An antibody Fv and its mutants against Ypar14

The starting design was an antibody Fv that sat across several strands and loops of Ypar14, a super integron cassette protein from Gammaproteobacteria. All structures here were modeled, and every verdict on binding is a prediction drawn from them, not a measurement.

Target: MLVWDETDVLAVLEVLPEVERDGIWHQYVAEKDGIQLKVTIYQYDGDVRFELTNLGNNHSLFTMQLIDCEGVHRTFENDNEYLDFAPSKCFGSRYDGEQSIPFGIRVRVNPSINISVYG

Starting design: VH: QVQLQQSGPRLVRPSQTLSLTCAISGDSVSNEDAAWSWIRQSPSRGLEWLGRTSFFFGWRNYYAVSVKSRITVNPDTSRNQFTLQLNSVTPEDTALYYCAREPSYATGKRSPAYWGQGTLVTVSS VL: QSALTQPASVSGSPGQSITISCTGTSSEVENLLAVSWYQQHPDKAPKVLLYDVDERASGVSSRFSGSKSGNTASLTISGLQAEDQADYHCSSLDGKMSQVFGGGTKLTVL

The predicted pose of the binder on its target:
């Protein structure tokens, strides 16, 4: 189970989630400047899915899923608020198929939607 | 309709690898709305879930703690099937083995599981 | 010590209602995620009766119903019939998305 506080996610994404009947996933949909950011937290698996969509034509711009994410926390940097998803494994990213390359994801909505990869 | 057909040897020697195959018709092993699992049943242990494989942006495997060090579940998209390998078997692994289709919870839609017919596997010298 | 506890046996007479409990006894299963119920006759594979707590599988009689309260799920069989004599198993997901089965309940119709 990943370690998180729903109030941190609400504070940064500024939307209420759709929550699966048993809390298996929480899905946040933030929209700004013609872009949709969808963040789905699978709290029991430790998975987090990120999707960007262009609202003008409904085309997908970006899709990523972190696996074994250990947690998420709110951070402040240069007057901006972020969610930092802890460094974790990606889907079977080594060509031997058994080991992912660890990295983390940082998102914000204000002043504009942004996703960064770090690790 | 989804149908699952099991095959594999019914007698395995201790210390060898137990291998079973489950062929799928009426669905795809790579269907993101499904997951593919193995369950066994014995008089002493009852029903025991062993593990699953599923496809969502890549292949994911989940294994029960009790067998995690010995089990592999492998999908085969070209033959539309999945396999169980259980290494280093002992007589305690004697059981009726089932394959099953589980729902994937990533889509939010719940559905009933579908089970194969079962294969009795005996582990003895 | 199954993480899901069921009574070992239950009995009833034709026409009665009976209830079989399934209790999550650890922090990993007490939330009873995605509860299912299976009926198993001798020498047969388990058959899904209910999934998602209270949804009946196709072809299952409305005499079978399910509920969940706190850490306990229940299967209720109303209008008990001789063919209901079987083993009944509950299942749930745990906190790591693994499937867990209860120990099973033998139902005897008297």
């Amino acid at each position: 189970m990943l370690v998180w506080d729903e109030t941190d996610v609400l504070a940064v994404l500024e939307v209420l989630p759709e929550v699966e009947r048993d809390g298996i996933w929480h899905q946040y949909v933030a929209e700004k400047d013609g872009i949709q950011l969808k963040v789905t937290i699978y709290q029991y698996d430790g998975d987090v899915r990120f999707e960007l969509t262009n609202l003008g034509n409904n085309h997908s711009l970006f899709t990523m899923q972190l696996i074994d994410c250990e947690g998420v926390h709110r951070t402040f940097e240069n007057d901006n608020e972020y969610l930092d998803f802890a460094p974790s494994k990606c889907f079977g990213s080594r060509y031997d198929g058994e080991q992912s390359i660890p990295f983390g994801i940082r998102v914000r909505v204000n002043p504009s939607i942004n996703i960064s990869v770090y690790g | 309709q989804v149908q699952l057909q099991q095959s594999g040897p019914r007698l395995v020697r201790p210390s060898q690898t137990l291998s079973l195959t489950c062929a799928i018709s009426g669905d795809s092993v790579s269907n993101e709305d499904a997951a593919w699992s193995w369950i066994r049943q014995s008089p002493s242990r009852g029903l025991e879930w062993l593990g699953r494989t599923s496809f969502f942006f890549g292949w994911r495997n989940y294994y029960a703690v009790s067998v995690k060090s010995r089990i592999t579940v492998n999908p085969d998209t070209s033959r539309n099937q999945f396999t169980l390998q259980l290494n280093s078997v002992t007589p305690e692994d004697t059981a009726l083995y089932y394959c099953a289709r589980e729902p994937s919870y990533a889509t939010g839609k719940r559905s009933p599981a579908y089970w194969g017919q079962g294969t009795l596997v005996t582990v003895s010298s | 010590q199954s993480a899901l506890t069921q009574p070992a046996s239950v009995s009833g007479s034709p026409g009665q209602s009976i209830t079989i409990s399934c209790t999550g006894t650890s922090s990993e299963v007490e939330n009873l995620l995605a509860v299912s119920w299976y009926q198993q006759h001798p020498d047969k594979a388990p058959k899904v009766l209910l999934y998602d707590v209270d949804e009946r599988a196709s072809g299952v009689s409305s005499r079978f119903s399910g509920s969940k309260s706190g850490n306990t799920a229940s299967l209720t069989i109303s209008g008990l019939q001789a063919e209901d004599q079987a083993d009944y198993h509950c299942s749930s997901l745990d906190g790591k998305m693994s499937q867990v089965f209860g120990g099973g309940t033998k139902l005897t119709v008297l």

Binder residues carry H: or L: for the heavy or light chain, and target residues have no prefix. Numbering is sequential along each chain.

The site was rich in acidic residues. H:Arg60, H:Arg110 and L:Lys68 formed salt bridges with Asp47, Glu20 and Asp22, respectively. In CDR-H3, H:Tyr105 and H:Ala106 made backbone hydrogen bonds to Trp25 and Tyr42, while L:Leu33 and L:Met97 lay against Tyr44. Each mutant was made from and compared with the reference, meaning the best design up to that point.

Changing L:alanine 34 to serine left predicted affinity about the same. This CDR-L1 residue hydrogen-bonded to Asp22 through its backbone, which either amino acid could supply, and the new hydroxyl found no target partner. Alanine was retained.

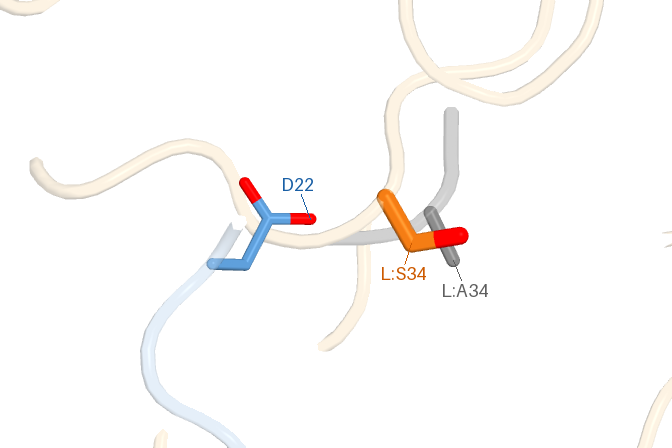
L:alanine 34 to serine beside Asp22, with the old side chain gray, the new one orange and target residues blue. In every panel, a dashed line is a polar contact in that particular model; a bond that most other predictions lack is treated as absent in the text.

Substitution of L:aspartate 54 to glutamine also made no appreciable difference to predicted binding. The aspartate, in CDR-L2, only grazed Arg21, and glutamine had no lasting contact, so there was apparently little to lose in this pose. The reference stood.

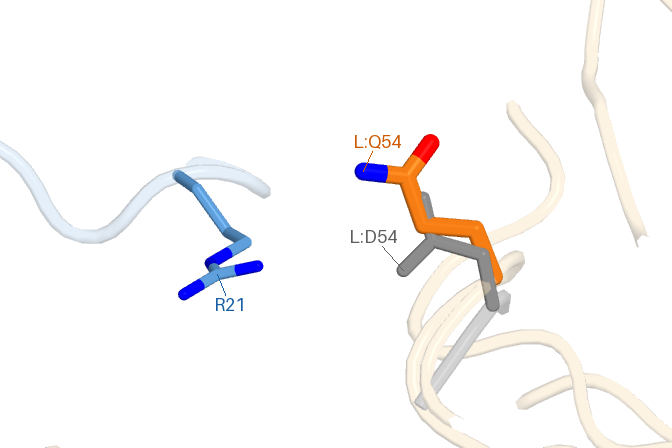
L:aspartate 54 to glutamine, shown with Arg21.

The mutant taking L:asparagine 31 to phenylalanine was predicted to bind about as well as the reference and was set aside. Asparagine sat at the fringe of Tyr44. Although two aromatic rings can pack well together, the new ring in CDR-L1 never settled against the target.

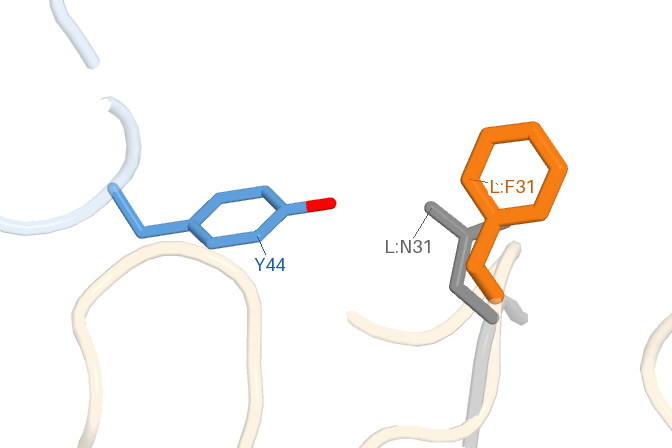
L:asparagine 31 to phenylalanine, shown with Tyr44.

With H:arginine 60 to valine and L:aspartate 54 to glutamine together, predicted affinity was far lower, and the pair was dropped. The CDR-H2 arginine had paired with Asp47 and rested on Phe91, whereas the mutant could not be placed reliably on the target. Since the glutamine had been harmless alone, the likely cause was valine, which has neither the reach nor the charge to engage Asp47.

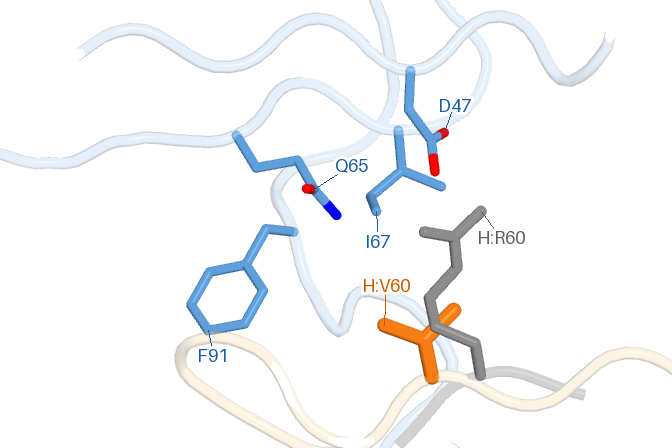
H:arginine 60 to valine, with Asp47, Gln65, Ile67 and Phe91.

The substitution H:alanine 106 to tryptophan was predicted to bind better, and this mutant became the reference. Tryptophan gave up the backbone hydrogen bond to Tyr42 but still lay against that residue, and it reached Asp45 for both packing and a hydrogen bond. That extra reach may explain its advantage over alanine. Other contacts shifted as well: H:Phe56 moved from Arg49 to Tyr42, L:Val53 met Arg21, and H:Tyr105 left Ile24.

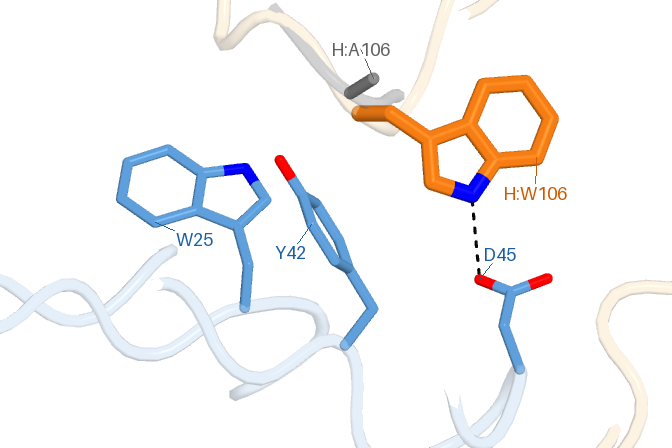
H:alanine 106 to tryptophan, with Trp25, Tyr42 and Asp45.

Combining H:glycine 108 to lysine with L:valine 53 to alanine gave higher predicted affinity, and both were carried forward. Where glycine had only skimmed Trp25, lysine lay against it, formed a salt bridge with Glu18 and hydrogen-bonded to Gln27. Its hydrocarbon stem and charged tip seemed well matched to an aromatic ring beside an acid. The alanine in CDR-L2 lost most of valine's contact with Arg21. The contacts suggested a role for lysine, but neither substitution was tested alone.

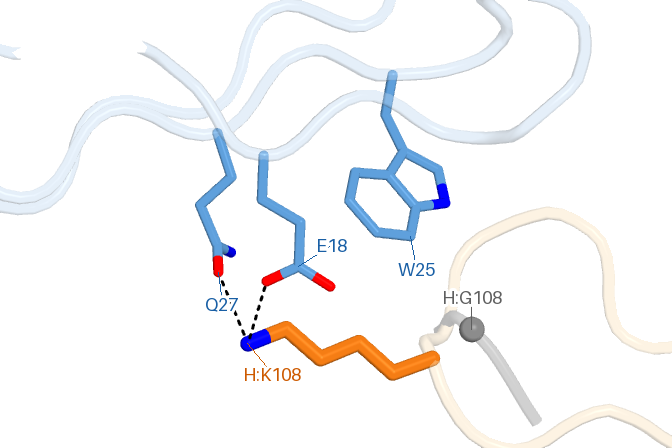
H:glycine 108 to lysine, with Glu18, Trp25 and Gln27.

A mutant bearing H:lysine 108 to phenylalanine and H:arginine 110 to aspartate was predicted to bind worse and was not kept. Phenylalanine lay against Glu18 and Trp25 but could replace neither the salt bridge nor the bond to Gln27. Aspartate abandoned the pairing with Glu20. CDR-H3 had thus traded positive charge for negative opposite an acidic patch, which probably accounted for the decline.

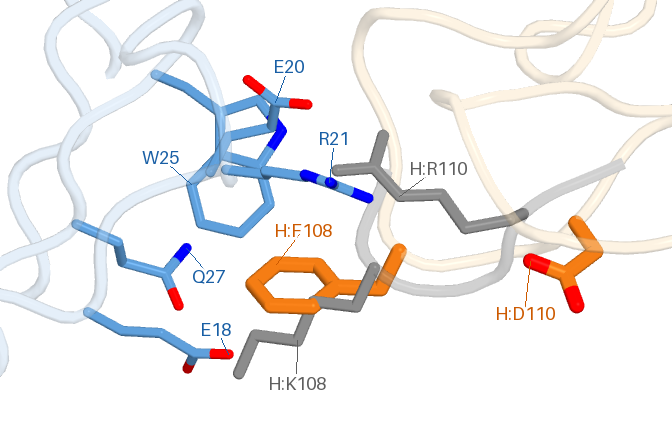
H:lysine 108 to phenylalanine and H:arginine 110 to aspartate, with Glu18, Glu20, Trp25 and Gln27.

For H:lysine 108 to tyrosine with L:alanine 53 to tyrosine, predicted affinity was far lower, so the reference held. H:Tyr108 scarcely reached Glu18 and Trp25, although L:Tyr53 gained packing and a hydrogen bond with Arg21. Among wider shifts, H:Phe56 and H:Trp106 stopped packing against Tyr42, and H:Tyr62 lost its hydrogen bond to Asp45. The new contacts apparently could not offset the missing lysine and this rearrangement.

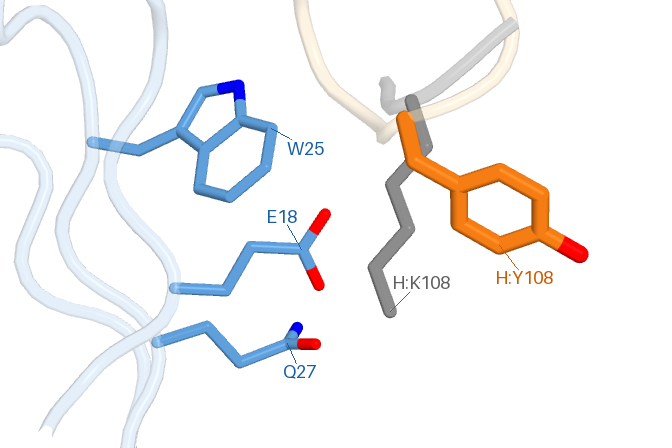
H:lysine 108 to tyrosine, with Glu18, Trp25 and Gln27.

Pairing H:tryptophan 106 to lysine with L:serine 98 to leucine produced a mutant predicted to bind better, which became the reference. Lysine surrendered tryptophan's side-chain contacts and restored the backbone hydrogen bond to Tyr42. At position 98, in CDR-L3, neither residue held on to the target. Elsewhere, H:Glu32 gained a salt bridge with Arg49, H:Phe56 met Asp47 and H:Tyr105 returned to Ile24, while H:Lys108 left Gln27 and L:Met97 left Ile24. Local contacts did not explain the improvement, which may have come from this wider settling and could not be assigned to either substitution.

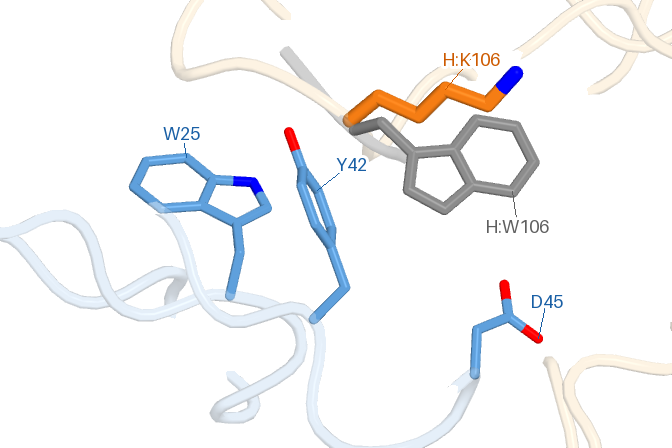
H:tryptophan 106 to lysine, with Trp25, Tyr42 and Asp45.

The substitutions H:threonine 107 to methionine and L:leucine 93 to isoleucine left predicted affinity essentially level and were not adopted. Methionine added only a glancing contact with Arg49 to threonine's faint one with Trp25, and isoleucine lost a marginal touch on Ile24. Both positions appeared peripheral.

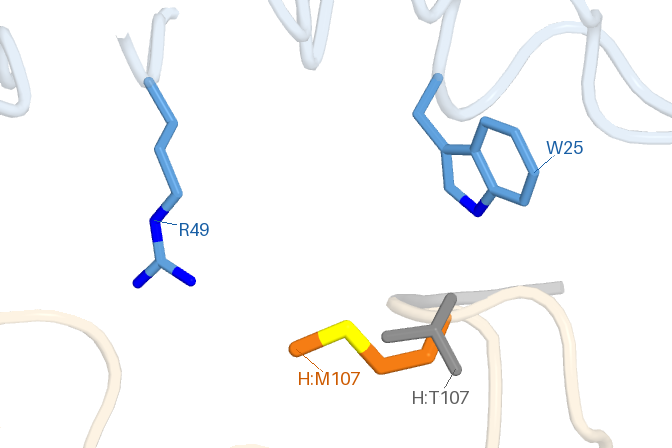
H:threonine 107 to methionine, with Trp25 and Arg49.

When L:leucine 32 to asparagine accompanied L:aspartate 52 to tyrosine, the mutant was predicted to bind far worse and was discarded. Leucine had merely brushed Asp22. The aspartate had rested on Arg21, close to the like charges of Glu20 and Asp22, so removing it might have seemed helpful. No dependable pose emerged, however, leaving the cause uncertain. Tyrosine may have crowded the target loop, or leucine may have supported the shape of CDR-L1.

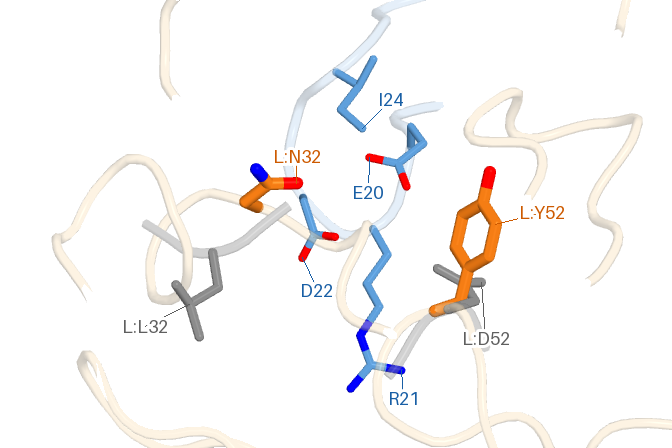
L:leucine 32 to asparagine and L:aspartate 52 to tyrosine, laid onto the reference pose with Glu20, Arg21, Asp22 and Ile24.

Taking L:leucine 33 to isoleucine and L:methionine 97 to glycine made predicted affinity far lower, and neither was retained. Isoleucine preserved the packing against Asp22, Ile24 and Tyr44. Glycine, having no side chain, lost nearly all of methionine's contact with Tyr44 and Asp45, the more plausible source of the damage. New salt bridges from H:Lys106 to Asp45 and Asp47 did not rescue the mutant.

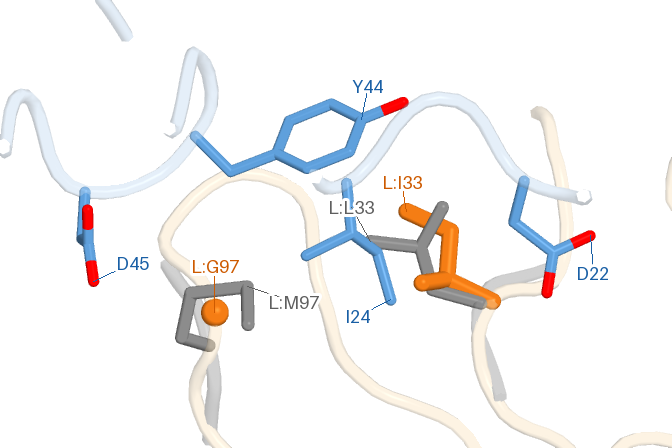
L:leucine 33 to isoleucine and L:methionine 97 to glycine, with Asp22, Ile24, Tyr44 and Asp45.

In CDR-H2, H:phenylalanine 57 to methionine with H:arginine 60 to lysine had little effect on predicted binding, and the reference remained. Methionine lay against Thr63 and Met64, where phenylalanine had covered Met64 and Gln65. Lysine lost the contact with Ile67 but kept the Asp47 salt bridge and added one with Asp68. The pair was probably tolerated because it conserved hydrophobic character at one position and positive charge at the other.

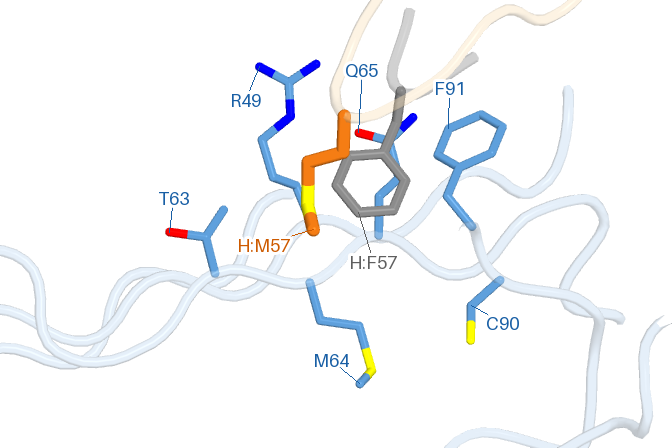
H:phenylalanine 57 to methionine, with Thr63, Met64, Gln65 and nearby target residues.

The mutant joining L:alanine 34 to histidine with L:methionine 97 to asparagine had lower predicted affinity and was rejected. Histidine kept the backbone bond to Asp22 and added packing against Ile24. Asparagine touched and hydrogen-bonded to Asp45 but no longer covered Tyr44. Meanwhile, H:Arg110 lost Glu20 and came near the like charge of Arg21. Either loss could have contributed, and the one at Tyr44 echoed the glycine mutant.

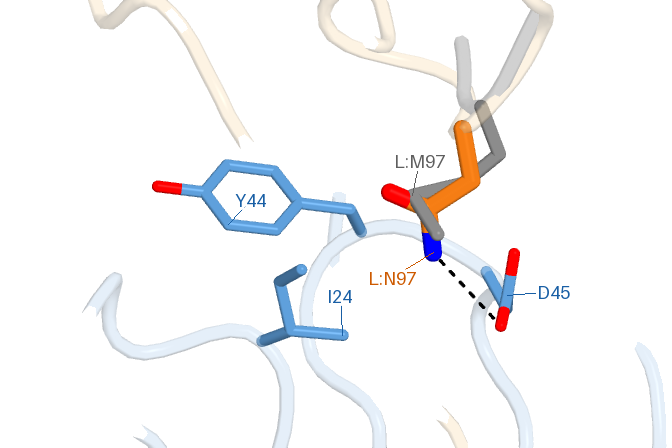
L:methionine 97 to asparagine, with Ile24, Tyr44 and Asp45.

The best design overall differed from the start by H:Lys106, H:Lys108, L:Ala53 and L:Leu98. It was predicted to bind far better than the starting design, and its interface was modeled with confidence.

Final design: VH: QVQLQQSGPRLVRPSQTLSLTCAISGDSVSNEDAAWSWIRQSPSRGLEWLGRTSFFFGWRNYYAVSVKSRITVNPDTSRNQFTLQLNSVTPEDTALYYCAREPSYKTKKRSPAYWGQGTLVTVSS VL: QSALTQPASVSGSPGQSITISCTGTSSEVENLLAVSWYQQHPDKAPKVLLYDADERASGVSSRFSGSKSGNTASLTISGLQAEDQADYHCSSLDGKMLQVFGGGTKLTVL

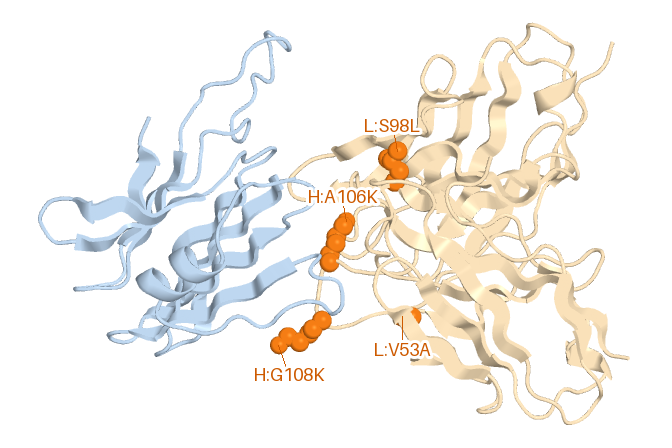
The final complex, with the target pale blue, the binder pale orange and side chains that differ from the start as orange spheres.

Taken together, the predictions favored long, positively charged side chains facing the target's acids: H:Lys108 at Glu18 and along Trp25, H:Arg110 at Glu20, and arginine or lysine at H:60 for Asp47. L:Lys68 met Asp22 in the same way, though it was never varied. They also favored hydrophobic cover, with methionine at L:97 and an aliphatic residue at L:33 over Tyr44, and phenylalanine or methionine at H:57 against Met64. Backbone hydrogen bonds from H:105, H:106 and L:34 ran alongside these contacts. At H:106, tryptophan was preferred to alanine, and lysine did better still when accompanied by L:Leu98.

The changes to avoid, all judged within double mutants, were removing positive charge at H:60, H:108 or H:110, putting glycine or a short polar residue at L:97, and placing tyrosine at L:52 or L:53 beside Arg21. Larger side chains at the margins, as at L:31 and H:107, offered no predicted benefit.